# Changing a minibinder against a YgiT-type zinc finger protein

The binder covered a patch of strands and loops on the YgiT-type zinc finger protein from Sporolactobacillus. This surface offered a strand edge for backbone pairing, with aromatic and charged side chains around it.

Target sequence: MLLVKQQKVQRHESTCICGEHAEFRYGTRDFFIGTRKITVQNIPHFYCSRCNKAYYDSNLPVDKLLRYAYLNNMDEIDWNNKERYI

Starting binder, 71 residues: GSKRRVLFAARTKRGERVYVTRFRGEYELVVEDRNGNVFVFAIDPKSRREARRVFLRARRFLAAGGRFFAQ

Predicted structure:
Amino acid sequence: MLLVKQQKVQRHESTCICGEHAEFRYGTRDFFIGTRKITVQNIPHFYCSRCNKAYYDSNLPVDKLLRYAYLNNMDEIDWNNKERYI
Amino acid sequence: GSKRRVLFAARTKRGERVYVTRFRGEYELVVEDRNGNVFVFAIDPKSRREARRVFLRARRFLAAGGRFFAQ
């Protein structure tokens, strides 16, 4: 794992690399962990419709939730239930 | 203004992308998986040369199948 500085929460992470504004939303996103596809429901992200890309605030515990789902053989997990798992 | 300036960029064979950018006066490491999920990490290099070294290490880590995690 490459060491990175922990970033404070940035509620205004709203600019795509393409230069367009990315809109905040909650939605379902698929993640590939190794050969597994894990679907996270209701995850907050900034979405760029031009590029079809989702940006995540680095302080959101996306990694922890994905790790939990992976280790527990879950193909789907709901962000709204994260307090039950992590 | 608020545009992210890309300093270094690469793709892996699996379609992942890694960037080091300058945004709002800070250096960032930006990692995009093959499904368009983009993760942004603050980094604190002392120079552009150090930023390049971070980029190259991150590229190697991704090419080997690594995954970055927030701590």
């Amino acid at each position: 794992m490459l060491l990175v500085k922990q970033q404070k929460v940035q509620r205004h992470e709203s600019t795509c690399i393409c230069g367009e504004h990315a809109e905040f939303r909650y939605g379902t996103r698929d993640f590939f962990i190794g050969t597994r596809k894990i679907t996270v429901q209701n995850i907050p992200h900034f979405y760029c419709s031009r590029c079809n890309k989702a940006y995540y605030d680095s302080n959101l515990p996306v990694d922890k939730l994905l790790r939990y789902a992976y280790l527990n053989n879950m193909d789907e997990i709901d962000w709204n239930n994260k307090e039950r798992y992590i | 203004g608020s545009k992210r300036r890309v300093l270094f960029a690469a793709r892996t064979k699996r379609g992942e992308r890694v960037y080091v950018t300058r945004f709002r006066g800070e250096y960032e490491l930006v990692v995009e998986d093959r499904n368009g999920n983009v993760f942004v990490f603050a980094i604190d290099p002392k120079s552009r040369r150090e930023a390049r070294r971070v980029f190259l290490r991150a590229r190697r880590f991704l090419a080997a199948g690594g995954r970055f995690f927030a701590q």

None of these binders was made or tested, and every structure and outcome is a computed prediction.

Initially, the binder's fourth strand paired with target Ala54 and Tyr56. Each step was compared with the best design so far, called the reference, and a change was carried forward only where stated.

## Step 1: G1D

Next to the reference, the G1D variant was predicted to bind about equally well. Neither glycine nor aspartate at the binder's N-terminus made steady contact with the target.

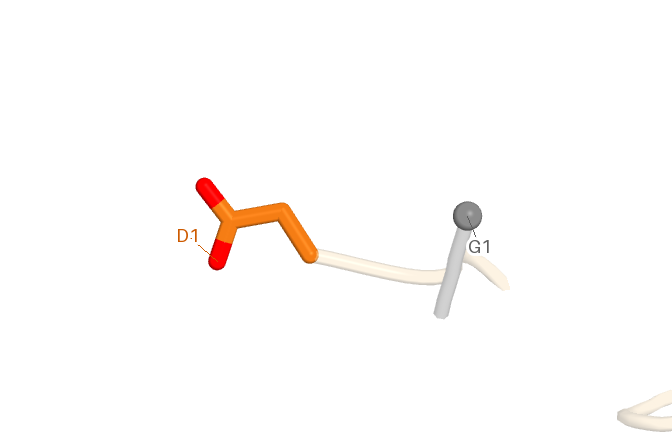
G1D, with the old residue gray and the new orange; target residues, blue in close-ups, are too distant to appear. Only one of the repeated predictions is pictured each time, with dashes for its possible hydrogen bonds; the description keeps to bonds found in a majority of the models.

## Step 2: F39I

Our model suggested that F39I severely hindered recognition of the target. Phe39, on the binder's fourth strand, had rested against target Phe31, Tyr56 and Val62. The variant could not be placed reliably; perhaps the smaller, branched isoleucine could not replace a flat ring among aromatic neighbours.

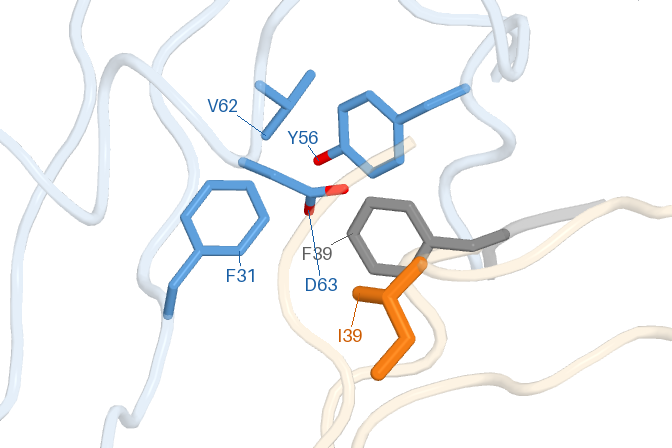
F39I overlaid on the earlier pose, with target Phe31, Tyr56, Val62 and Asp63.

## Step 3: A42R

For A42R, predicted affinity was similar to the reference's. This fourth-strand position traded a backbone hydrogen bond to target Gln7 for glancing contact with Gln6 and Lys8. The binder shifted, gaining packing on target Leu3 but losing a salt bridge to Glu13.

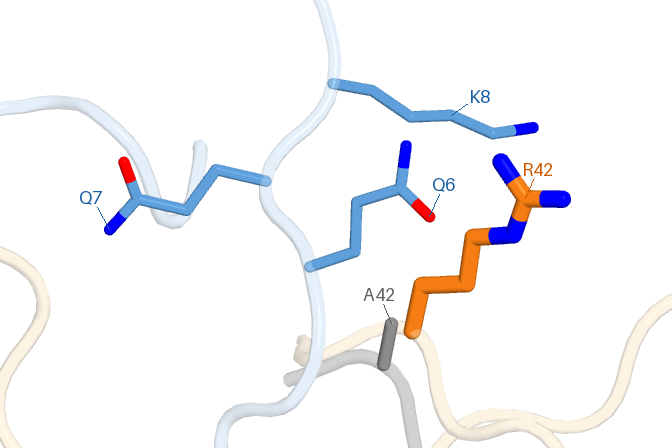
A42R with target Gln6, Gln7 and Lys8.

## Step 4: F61Y

The F61Y variant was predicted to bind better than the reference and was carried forward. In the binder's helix, phenylalanine had made no steady target contact, and tyrosine only grazed target Met1. Target Glu13 lost both its salt bridge to binder Arg4 and its unfavourable proximity to binder Glu28. These contacts did not clearly explain the gain.

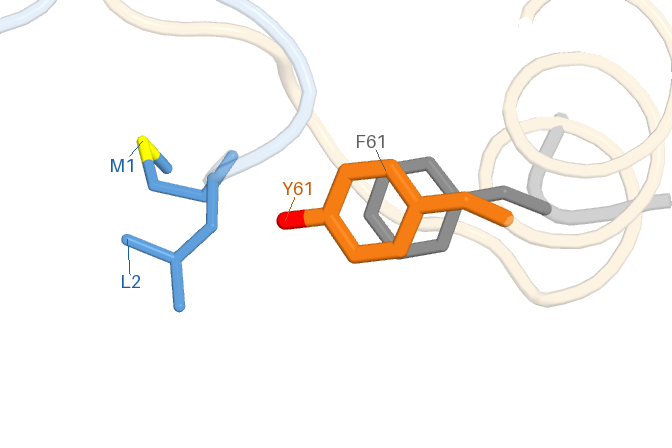
F61Y with target Met1 and Leu2.

## Step 5: R4Y

Our model suggested that R4Y left recognition about the same. In the binder's opening loop, arginine had hydrogen-bonded to the backbone of target Thr15, whereas tyrosine lay against Arg11 and Ile17. New packing may have offset losses, which included a backbone bond between binder Val38 and target Tyr56.

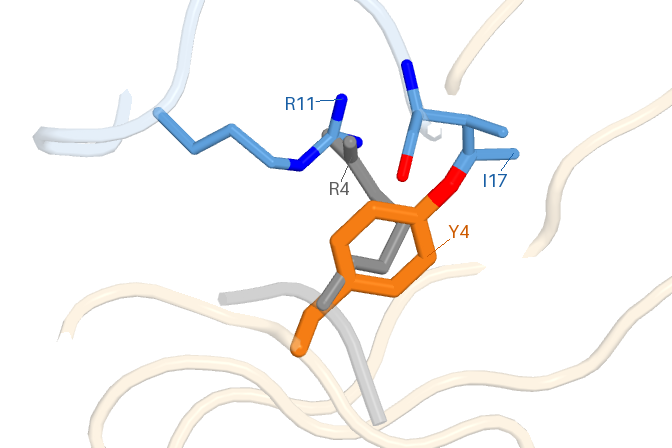
R4Y, old binder overlaid on the new pose, with target Arg11 and Ile17.

## Step 6: E32Q

For E32Q, predicted affinity was far below the reference's. Glu32, on the binder's third strand, had formed a salt bridge with target Lys53. Neutral glutamine still lay against that lysine and hydrogen-bonded to it, so the contacts alone did not account for so large a drop.

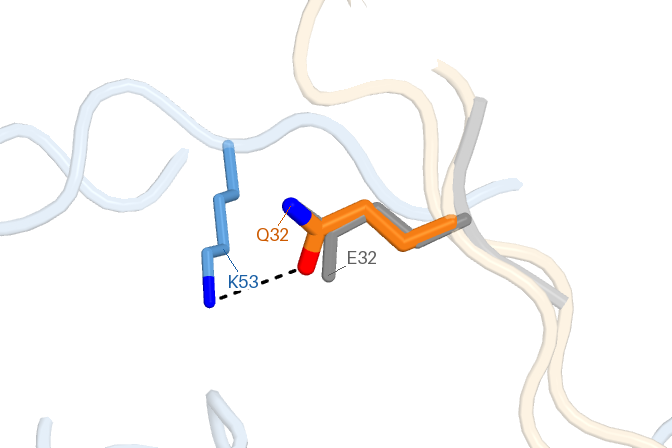
E32Q with target Lys53.

## Step 7: N35Y

Next to the reference, N35Y was predicted to bind better, and it was kept. In this binder loop, tyrosine retained asparagine's contact with target Phe32 but gave up hydrogen bonds to Arg29 and Asp30. The binder shifted: its Val40 gained backbone pairing with target Tyr56 and Ser58, and its Ser2 bonded to target Thr15. The longer pairing, and a ring suited to Phe32, plausibly outweighed the losses.

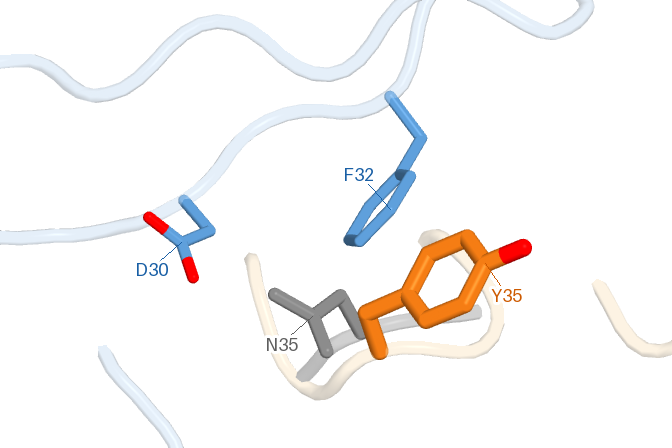
N35Y with target Asp30 and Phe32.

## Step 8: R24E

Our model suggested that R24E enhanced recognition, and it joined the reference. The binder's loop arginine had formed a salt bridge with target Glu13 while sitting near the positive Arg11. Glutamate paired with Arg11 instead, probably turning repulsion into attraction. Binder Val6 also settled against target Ile17.

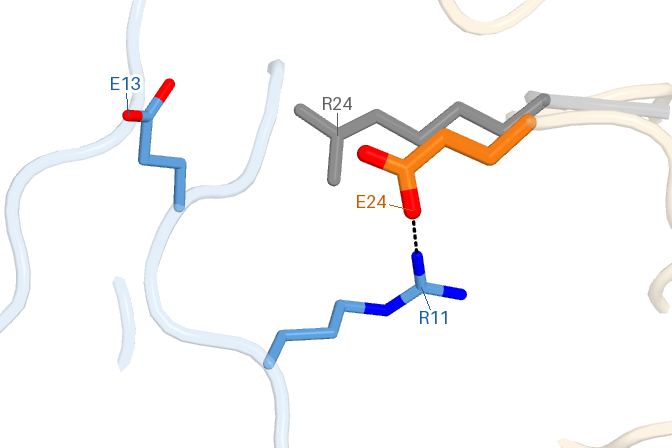
R24E with target Arg11 and Glu13.

## Step 9: E32Y

Computed affinity for E32Y was much lower than the reference's. Tyrosine lost the salt bridge to target Lys53, though it touched Ile17, Lys53 and Tyr55 and hydrogen-bonded to the last. Binder Gly36 lost bonds to target Arg29 and Ala54, and binder Asn37 lost its bond to Arg29, suggesting that the bulky ring disturbed the neighbouring strand.

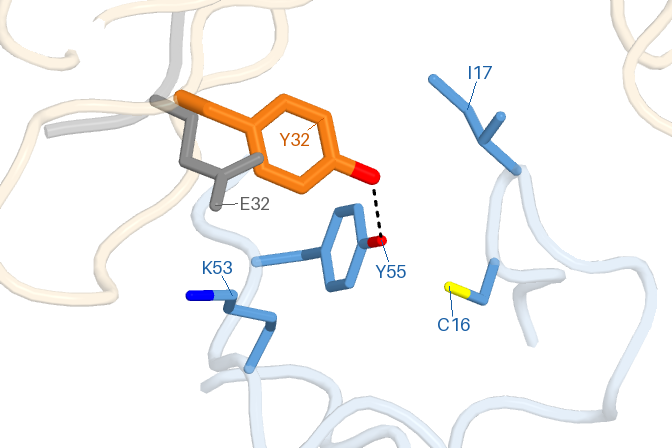
E32Y with target Cys16, Ile17, Lys53 and Tyr55.

## Step 10: R4N

The R4N variant was predicted to bind far worse than the reference. Binder Arg4 by now hydrogen-bonded to target Ser14 and Thr15 and leaned on Ile17; asparagine merely brushed Arg11. The pose shifted, and other contacts with Thr15 and Ile17 disappeared. Since tyrosine had been tolerated earlier, reach probably mattered more than charge.

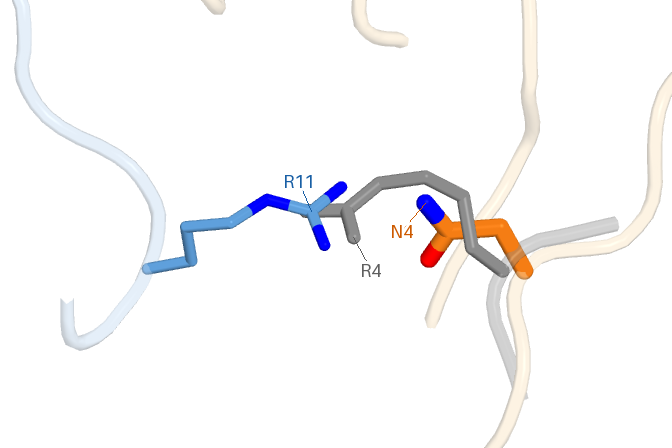
R4N, old binder overlaid on the new pose, with target Arg11.

## Step 11: R67D

Our model suggested that R67D had little effect on recognition. Arginine in the binder's tail had touched target Ile33, while aspartate found no lasting partner, so that contact appeared dispensable.

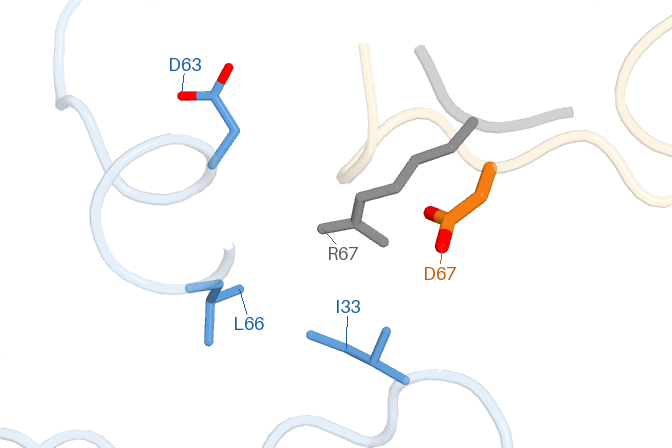
R67D with target Ile33, Asp63 and Leu66.

## Step 12: Q71M

For Q71M, expected affinity was close to the reference's. The binder's last residue exchanged faint contact with target Val4 and Gln6 for faint contact with target Arg67, apparently giving methionine little chance to bury its nonpolar surface.

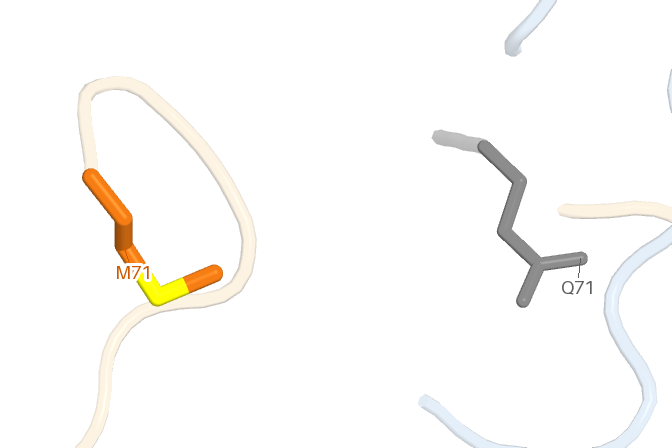
Q71M, old binder overlaid on the new pose, with no target residue near enough to draw.

## Step 13: E28D

Next to the reference, E28D was predicted to bind far worse. Glu28, on the binder's third strand, had formed a salt bridge with target Arg11. Aspartate, equally charged but one methylene shorter, made no steady contact and presumably could not reach. Binder Ser2 and Val6 also lost their contacts with target Thr15 and Ile17.

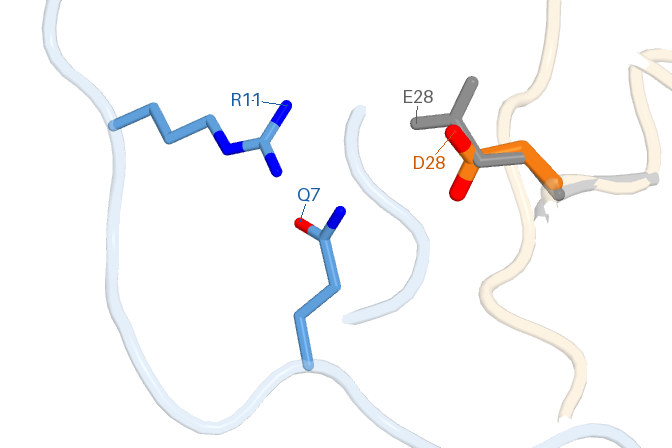
E28D with target Gln7 and Arg11.

## Step 14: N37R

Our model suggested that N37R greatly impaired recognition. Asn37, on the binder's fourth strand, had hydrogen-bonded to target Arg29, Tyr56 and the Asp30 backbone while nestling against Phe31 and Tyr56. No dependable pose emerged with arginine, which was probably too long to reproduce that network.

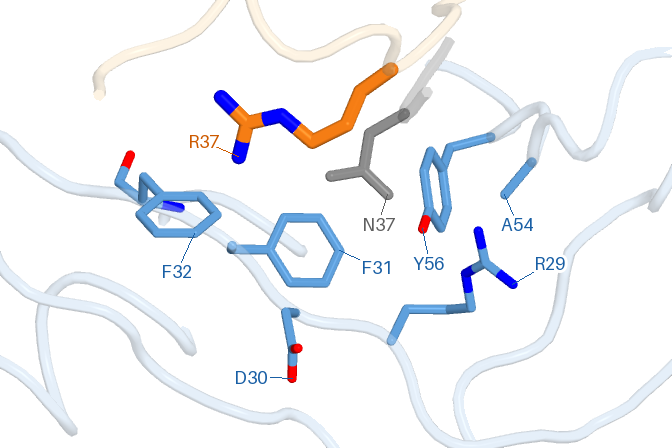
N37R with target Arg29, Asp30, Phe31 and Tyr56.

## Step 15: N37W

For N37W, predicted affinity fell far below the reference's. The binder's placement was again uncertain. Tryptophan might have seemed suited to target Phe31 and Tyr56, but both replacements pointed to a site that needed asparagine's compact, hydrogen-bonding amide.

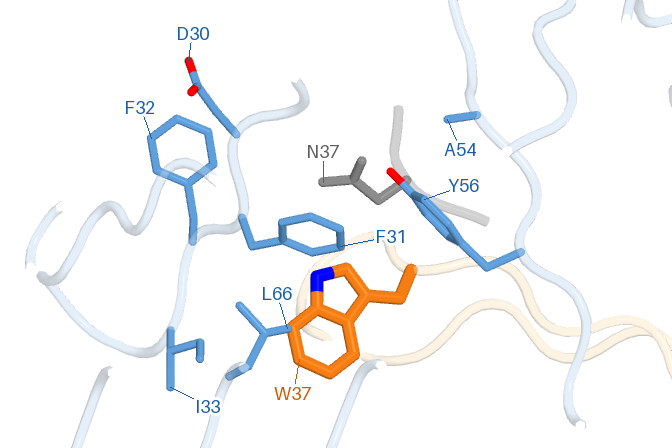
N37W with target Asp30, Phe31, Phe32 and Tyr56.

## Step 16: R57D

The R57D variant was predicted to bind about as well as the reference. Arginine in the binder's helix had lain against target Met1 and Leu2, whereas aspartate only skimmed Leu2. This packing seemed to contribute little.

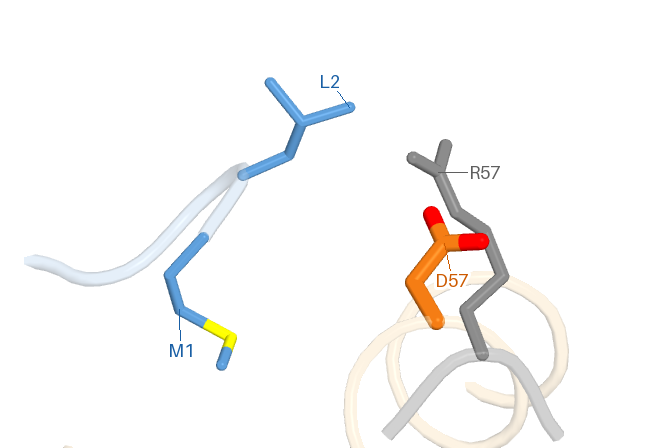
R57D with target Met1 and Leu2.

## Step 17: F68D

Our model suggested that F68D scarcely altered recognition. The binder's tail lost a ring against target Leu2 and gained a negative charge near target Asp63. Both looked unfavourable, so the contacts left this tolerance unexplained.

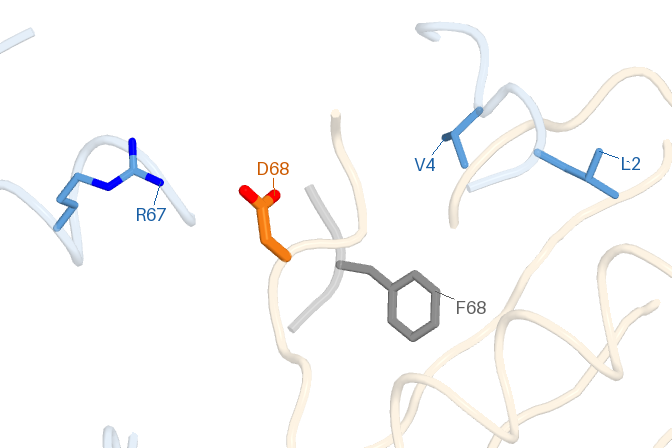
F68D with target Leu2, Val4 and Arg67.

## Step 18: E32A

Computed affinity for E32A was similar to the reference's. Alanine gave up both the packing and the salt bridge with target Lys53. The bridge therefore appeared optional, and its loss alone could not explain the glutamine or tyrosine results.

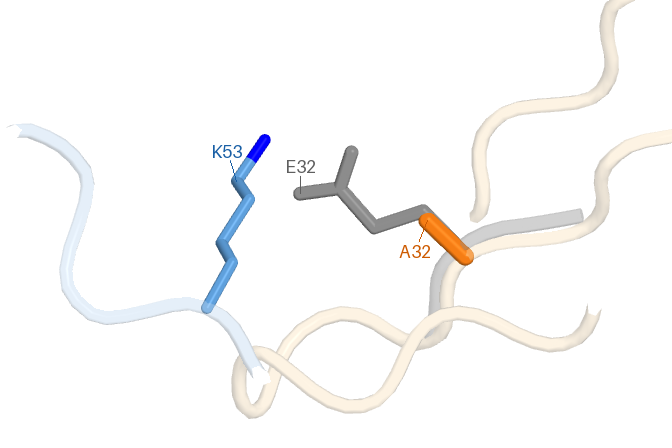
E32A with target Lys53.

## Step 19: V40Y

Next to the reference, V40Y was predicted to bind much more weakly. On the binder's fourth strand, Val40 had used its backbone to bond with target Gln7, Tyr56 and Ser58. Tyrosine pressed against target Arg11, Tyr55, Tyr56 and Asp57 but made none of those bonds, suggesting that its bulk disrupted the strand pairing.

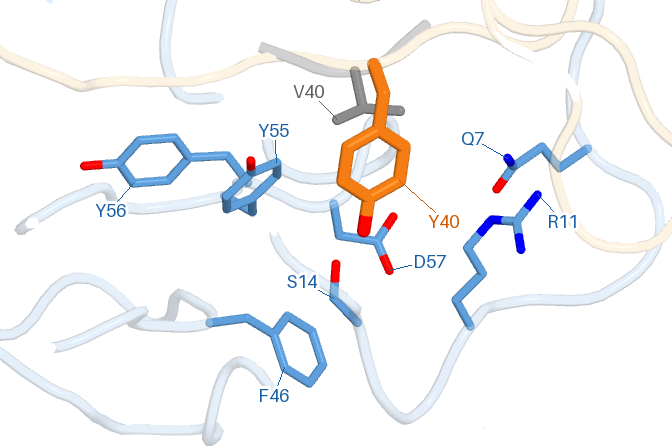
V40Y with target Gln7, Arg11, Tyr55, Tyr56 and Asp57.

## The resulting design: F61Y+N35Y+R24E

The best design carried F61Y+N35Y+R24E. It was predicted to bind far better than the starting binder, with a confidently modelled interface.

Final sequence: GSKRRVLFAARTKRGERVYVTRFEGEYELVVEDRYGNVFVFAIDPKSRREARRVFLRARRYLAAGGRFFAQ

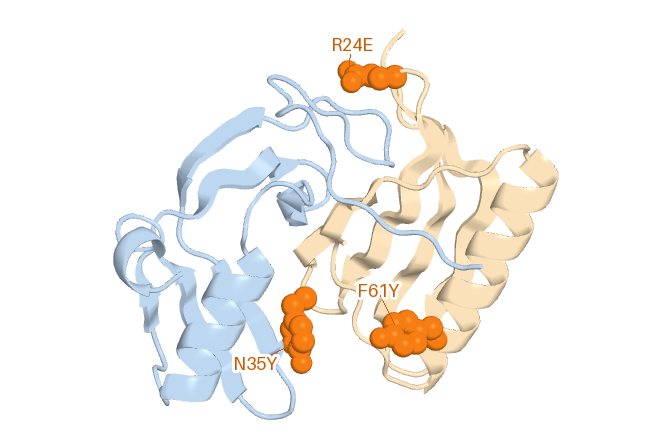
The final complex, with the target pale blue, the binder pale orange and the changed side chains as orange spheres.

## What this target wants from a binder

The predictions favored a binder strand paired with the backbone of target Ala54, Tyr56 and Ser58. Along it, they preferred a compact amide at 37, an aromatic ring at 39 and a small side chain such as valine at 40. Tyrosine was favored at binder position 35, against target Phe32, and at 61 for less evident reasons.

They also favored glutamates at binder positions 24 and 28, facing target Arg11, and a side chain at binder position 4 long enough to reach target Ile17. Binder position 32 accepted glutamate or alanine, while positions 1, 42, 57, 67, 68 and 71 tolerated the one change tried at each.

The binder changes to avoid, by these predictions, were added bulk at 37 or 40, isoleucine at 39, shorter side chains at 4 or 28, and glutamine or tyrosine at 32.